# Nanobody mutations against a cupin domain protein

The target was an (S)-ureidoglycine aminohydrolase cupin domain-containing protein from Gammaproteobacteria.

Target sequence, possibly a single domain: MEYIELLSVDGVSTFKKQKIASKIHEPLGDYSEPFQVRQLFFREFDEHRVFDWHCAPRAQFIFYLAGEVKITTSSGEQHTFRAGDILLAKDLCGKGHVSETLTPGRAVIAVLDHNPADGRQ

Starting nanobody, numbered sequentially along the chain: QVQLQESGGGLVQPGGSLRLSCAASGSTSSITQMGWYRQVPGKERELVATINDDGLTYFADSARGRFTISRGNAKNTVYLQMNNLKPEDTAVYYCWSLTYLYYPIKTWGQGTQVTVSS

Predicted complex (target, then binder):
Amino acid sequence: MEYIELLSVDGVSTFKKQKIASKIHEPLGDYSEPFQVRQLFFREFDEHRVFDWHCAPRAQFIFYLAGEVKITTSSGEQHTFRAGDILLAKDLCGKGHVSETLTPGRAVIAVLDHNPADGRQ
Amino acid sequence: QVQLQESGGGLVQPGGSLRLSCAASGSTSSITQMGWYRQVPGKERELVATINDDGLTYFADSARGRFTISRGNAKNTVYLQMNNLKPEDTAVYYCWSLTYLYYPIKTWGQGTQVTVSS
């Protein structure tokens, strides 16, 4: 299962393609090892909202269910997230990113219980 | 609402030091990040330093090595220690905070003048 990691590299938010490893193989399917989640949010968002430069508040998965969200980094990289896309936001320092809702939509946000994973895991 | 009050600005000679303080009041429980921007007249505000609620810090290149940032968690206060000040550090310094309960909201202080001159 693929996802996009947004992390701070020398204070610059950067996108990385990542893959969740399957570790547990059972008749119902292949599973990752479990993630510990501190909080879960269900979010509905309106179109054309711009959230100016900010960092992720904590390491969190965002599962996009509907709509389109564009994220821009300080290096000028952009990524548009759509239904079925997964973001791990962990750019916890630096200039951060800009988020823009291009359409109305829905997402689930899972705040991880683990400490920041910026190379200190 | 969050309100920010800066203090500690003033006039200092080159090579001197100043410590800026910023106290947050109001609805502070959802502040996730605080920091400092500065503005020279006629230029855009520029990021100087940030600190998040886990103590992770960032410094702009112009500040790295000379400035430090710290946070008094119990008081919702952030400090900017500025050492080895140079004339080019002359600016209005703005405290800012990021409140992120459900979405990011930035709040700005009114600014404090730092002047470095002989």

All structures and outcomes here came from computation, and none was measured in an experiment.

## Thr50Ser/Leu101Val

In the starting nanobody, CDR2 Thr50 grazed target Gly94, while CDR3 Leu101 had no lasting contact. The design scored above the start and became the reference. Ser50 brushed target Cys93 and Gly94, Val101 stayed clear, and binder Lys106 lost its salt bridge to target Asp52. These contacts did not explain the gain.

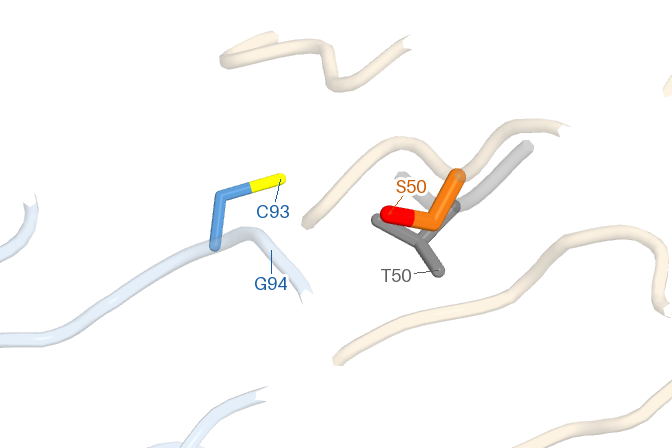
Thr50Ser beside target Cys93 and Gly94, with the old side chain gray, the new one orange and target residues blue. Dashes in these pictures mark polar contacts in a single prediction; the description keeps to bonds found in a majority of the models.

## Ser50Asp/Asp54Gln/Leu56Gln

Within CDR2, Ser50 skimmed target Cys93 and Gly94, Asp54 had no regular partner, and Leu56 lay against target Leu92 and Cys93. The design scored level with the reference and was not kept. Asp50 hydrogen-bonded to the target's Gly94 backbone, Gln54 brushed its Pro57, Arg58 and Leu92, and Gln56 retained only the Leu92 contact. Gains and losses may have cancelled.

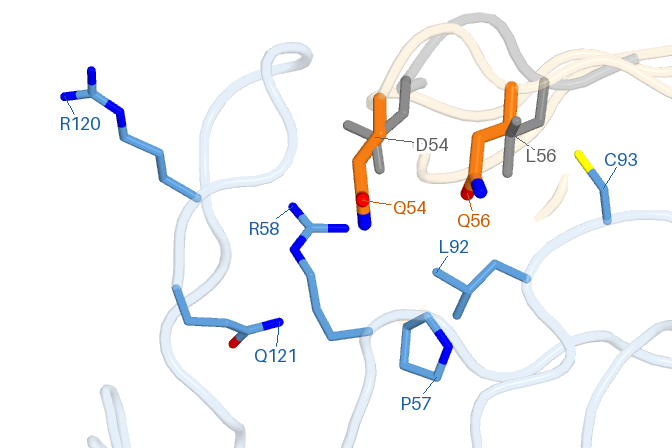
Leu56Gln and Asp54Gln near target Pro57, Arg58, Leu92 and Cys93.

## Tyr58Gln/Tyr100Gly

CDR2 Tyr58 covered target Gly11 and Gly94, and CDR3 Tyr100 rested on target His54 and Pro57. The calculation strongly disfavored this pair and found no reliable binding pose. Removing two broad rings probably cost too much packing, though their shares could not be separated.

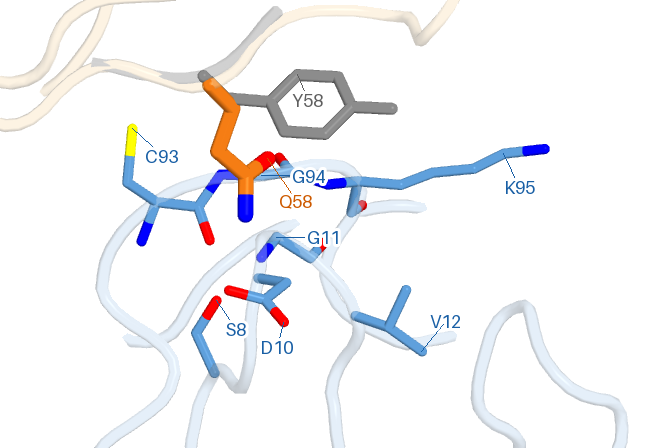
Tyr58Gln laid onto the reference pose, near target Gly11 and Gly94.

## Asn52Gln/Asp54Ala/Thr57Leu

In CDR2, Asn52 hydrogen-bonded to the backbone of target Leu92, Asp54 made no consistent contact, and Thr57 grazed target Cys93. By the model, this design was far less likely to bind, and its placement was uncertain. Glutamine's extra carbon may have misaligned the hydrogen bond, but the other mutations could also have contributed.

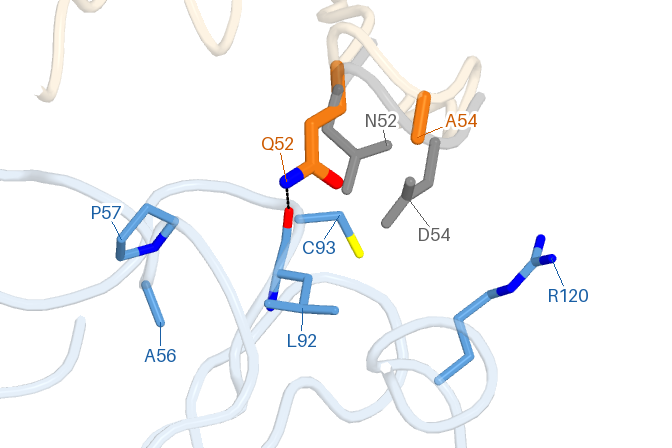
Asn52Gln and Asp54Ala near target Pro57, Leu92 and Cys93.

## Tyr100Phe

Binder Tyr100 leaned on target His54 and Pro57. Removing its hydroxyl left the score essentially unchanged, and the reference stayed. Phe100 kept both contacts, suggesting that the ring did the work.

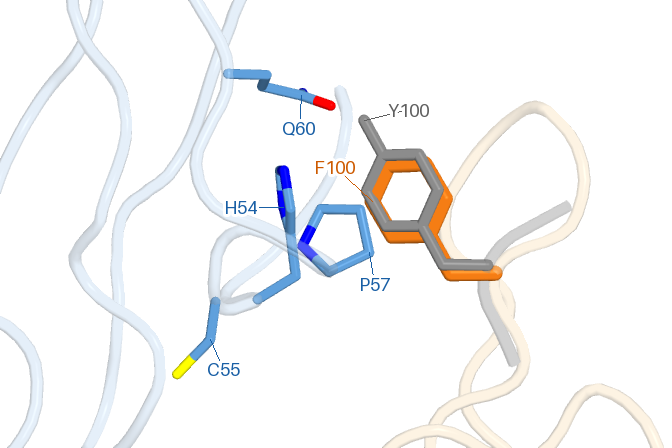
Tyr100Phe with target His54, Cys55 and Pro57.

## Gln33His/Asp54Trp/Tyr100Ile

CDR1 Gln33 sat against target Cys93, binder Asp54 had no steady partner, and binder Tyr100 covered target His54 and Pro57. The design scored far below the reference, with no dependable pose. Crowding by histidine or tryptophan was a plausible cause, as was losing the flat ring at binder position 100.

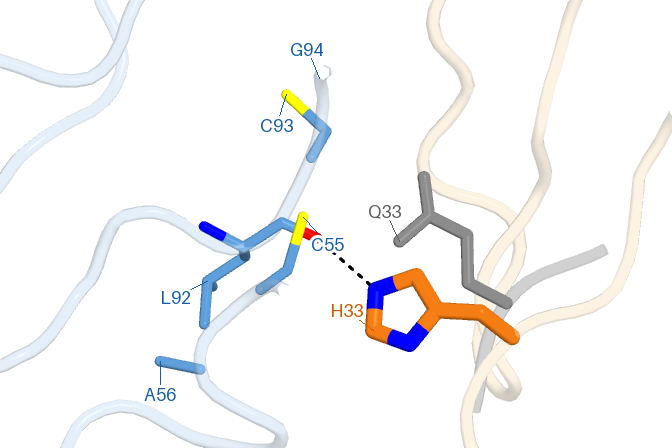
Gln33His near target Cys55, Cys93 and Gly94.

## Tyr103Val

CDR3 Tyr103 packed against target Phe51. With valine there, the design was less likely to bind, by the model. Val103 still reached that phenylalanine, and binder Gln33 picked up target Cys55, but a small branched side chain probably covered the target's ring less well.

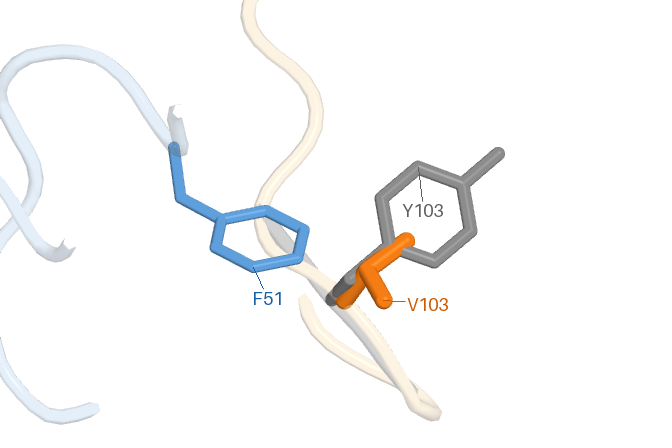
Tyr103Val beside target Phe51.

## Thr32Ala/Asn52Pro/Gly55Ser

CDR1 Thr32 contacted target Pro57, binder Asn52 bonded to the target's Leu92 backbone, and CDR2 Gly55 had no lasting contact. The combination was heavily disfavored by the calculation, which could not place it confidently. Proline could not supply asparagine's hydrogen bond and may have distorted CDR2, although no mutation was isolated.

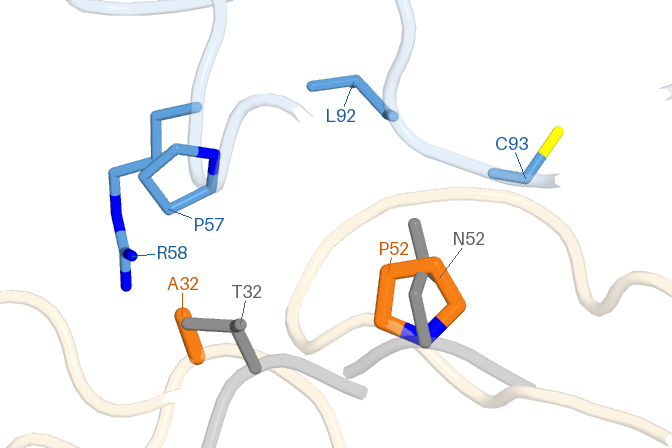
Thr32Ala and Asn52Pro near target Pro57, Leu92 and Cys93.

## Asp54Glu

Binder Asp54 had no persistent contact with the target. Glutamate scored about the same and was not adopted. It only brushed target Arg58 and Leu92, apparently too lightly to matter.

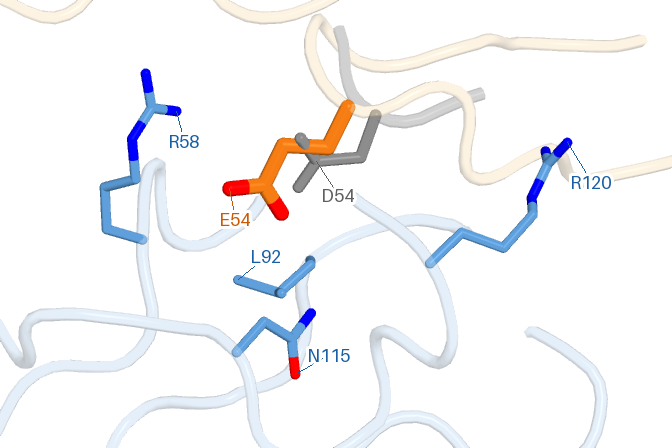
Asp54Glu near target Arg58 and Leu92.

## Ile51His/Tyr58Asn

CDR2 Ile51 skimmed target Cys93, while binder Tyr58 lay across target Gly11 and Gly94. The model rated this design much less likely to bind and gave no trustworthy pose. Glycines expose backbone that a ring can lie against, and asparagine was probably too small to cover it. Histidine might also have disturbed the nanobody's core, which position 51 usually faces.

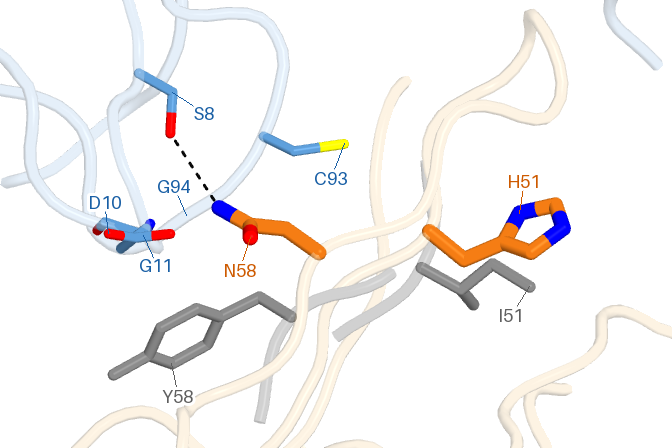
Tyr58Asn and Ile51His near target Gly11, Cys93 and Gly94.

## Pro104Gln

CDR3 Pro104 nestled against target Phe51 and His54. This single mutation scored far below the reference and left the pose unresolved. Proline likely served twice over, fitting against the target's rings and restraining the CDR3 backbone, and flexible, polar glutamine was ill suited to either job.

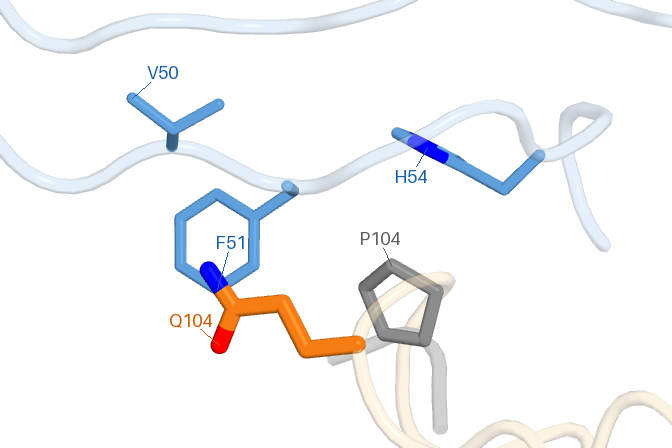
Pro104Gln laid onto the reference pose, beside target Phe51 and His54.

## Asp53Leu

CDR2 Asp53 formed a salt bridge with target Arg58. The calculation showed no real preference, so aspartate stayed. Leu53 only grazed the arginine, suggesting that the charge pair was dispensable in this background.

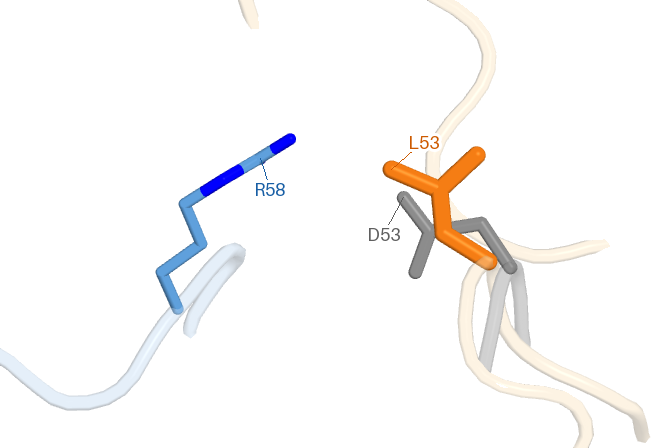
Asp53Leu beside target Arg58.

## Tyr58Phe/Tyr102Gln

Binder Tyr58 rested on target Gly11 and Gly94, and CDR3 Tyr102 on target Phe41. The pair scored below the reference. Phe58 kept both glycines and added target Cys93, Gln102 still met target Phe41, and binder Gln33 gained target Cys55. The contacts offered no clear explanation, and either the lost hydroxyl or the lost ring could have mattered.

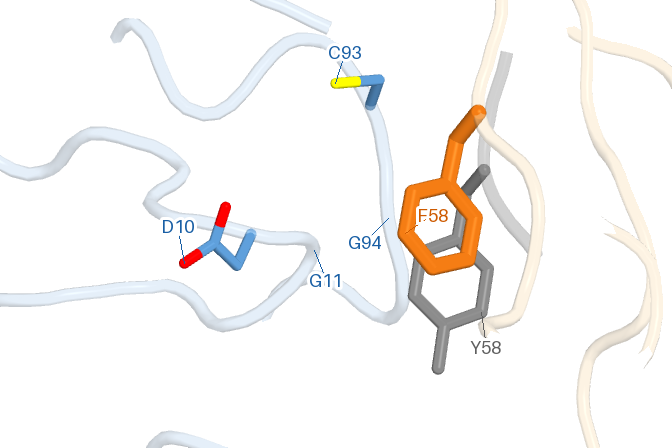
Tyr58Phe with target Gly11, Cys93 and Gly94.

## Thr32Tyr

Binder Thr32 lay against target Pro57. Tyrosine was neither favored nor disfavored by the calculation, and the reference stood. Tyr32 kept that contact and hydrogen-bonded to the backbone of target Cys55, so there seemed to be room for a ring but little reward for the extra bond.

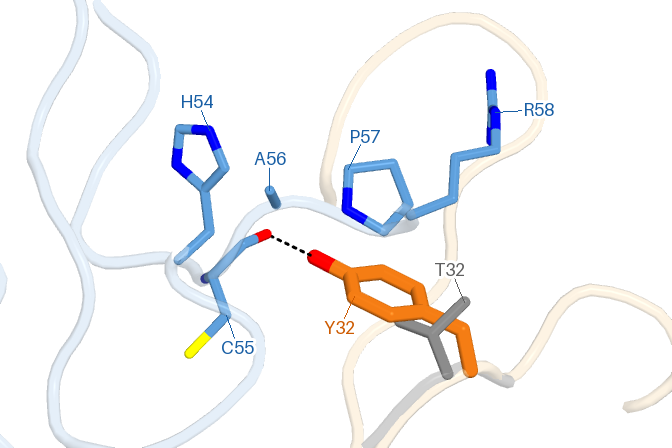
Thr32Tyr near target Cys55 and Pro57.

## Lys106Asn

CDR3 Lys106 hydrogen-bonded to the backbone of target Trp53. Asparagine made the design more likely to bind, by the model, and it became the reference. Asn106 preserved the bond, while binder Gln33 gained one to the target's Gly94 backbone and binder Asn52 packed against target Cys93. The shorter side chain may have let the nanobody settle more snugly.

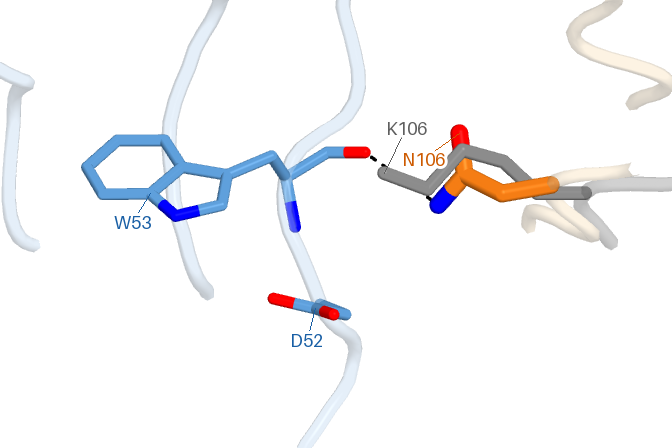
Lys106Asn beside target Asp52 and Trp53.

## Ile51Leu/Gly55Thr/Tyr100Phe

Binder Ile51 grazed target Cys93, Gly55 had no regular partner, and Tyr100 packed against target His54 and Pro57. The calculation favored the trio, which became the reference. Leu51, Thr55 and Phe100 reproduced the old contact pattern, leaving the gain unexplained. Since Tyr100Phe alone had been neutral earlier, a subtle reshaping of CDR2 was one possibility.

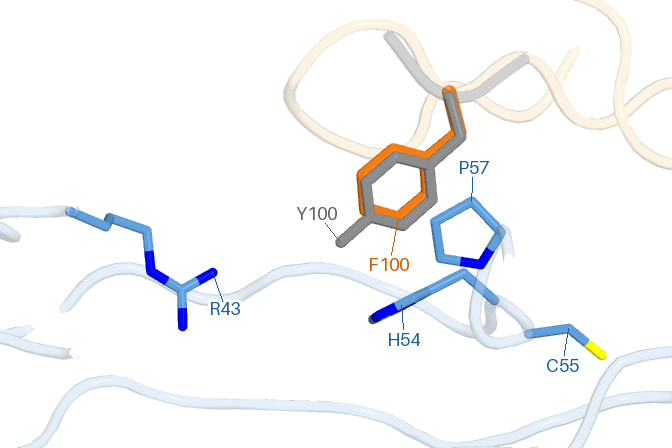
Tyr100Phe with target Arg43, His54, Cys55 and Pro57.

## Asp53Leu in the updated reference

Binder Asp53 still formed its salt bridge with target Arg58. This time leucine scored below the reference. Leu53 made no lasting target contact, whereas earlier it had grazed the arginine. The value of the charge pair therefore seemed to depend on the surrounding mutations.

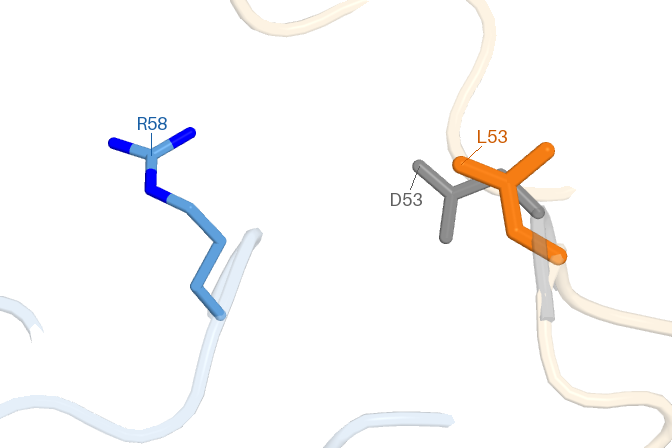
Asp53Leu near target Arg58.

## Asn52Phe/Thr57Leu

Binder Asn52 bonded to the target's Leu92 backbone and packed against its Cys93, which binder Thr57 also brushed. The design fell far below the reference in score, without a credible pose. Phenylalanine could not make the side-chain hydrogen bond and may have crowded the site. However, Thr57Leu had also accompanied Asn52Gln, so it remained a suspect.

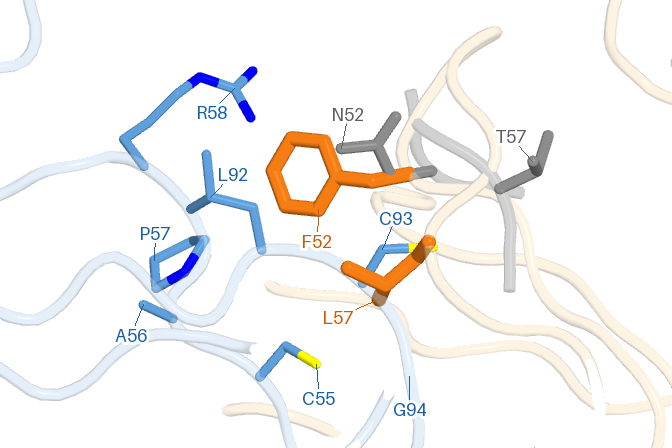
Asn52Phe and Thr57Leu laid onto the reference pose, near target Leu92, Cys93 and Gly94.

## What the predictions favor against this target

The best design carried Thr50Ser/Ile51Leu/Gly55Thr/Tyr100Phe/Leu101Val/Lys106Asn. It scored far above the start, although its predicted interface was only moderately confident.

Final nanobody: QVQLQESGGGLVQPGGSLRLSCAASGSTSSITQMGWYRQVPGKERELVASLNDDTLTYFADSARGRFTISRGNAKNTVYLQMNNLKPEDTAVYYCWSLTFVYYPINTWGQGTQVTVSS

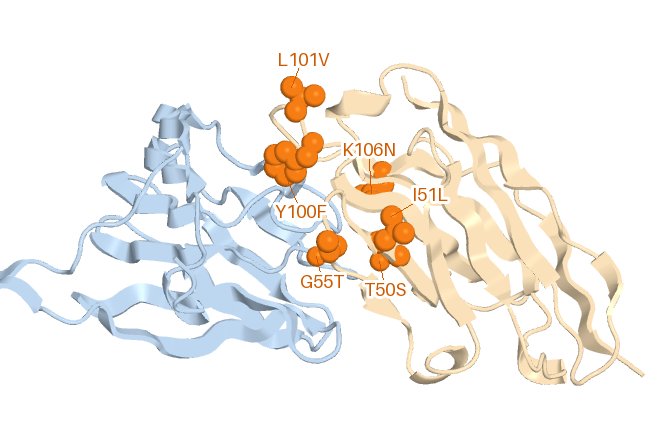
The final complex, with the target pale blue, the binder pale orange and the side chains that differ from the start as orange spheres.

Around target Phe51, His54 and Pro57, the predictions favored rings and hydrophobic packing from CDR3. Single mutations supported proline at binder position 104 most strongly, tyrosine over valine at 103, and either tyrosine or phenylalanine at 100. Binder Leu98 also packed there but was never varied.

Along the target's exposed backbone, the favored design used neutral amides: Asn106 for target Trp53, Asn52 for target Leu92 and Gln33 for target Gly94. Binder Tyr58 covered target Gly11 and Gly94, Leu56 met target Leu92 and Cys93, and framework Leu47 met target Gly94 and Lys95. Aspartate at binder position 53, facing target Arg58, was preferred in the final background.

The calculations argued against trading the binder's contacting rings for small or polar side chains and against disturbing Asn52, though the evidence for positions 52 and 58 came only from combined mutations. Extra contacts from binder positions 32 and 54 brought no predicted benefit on their own.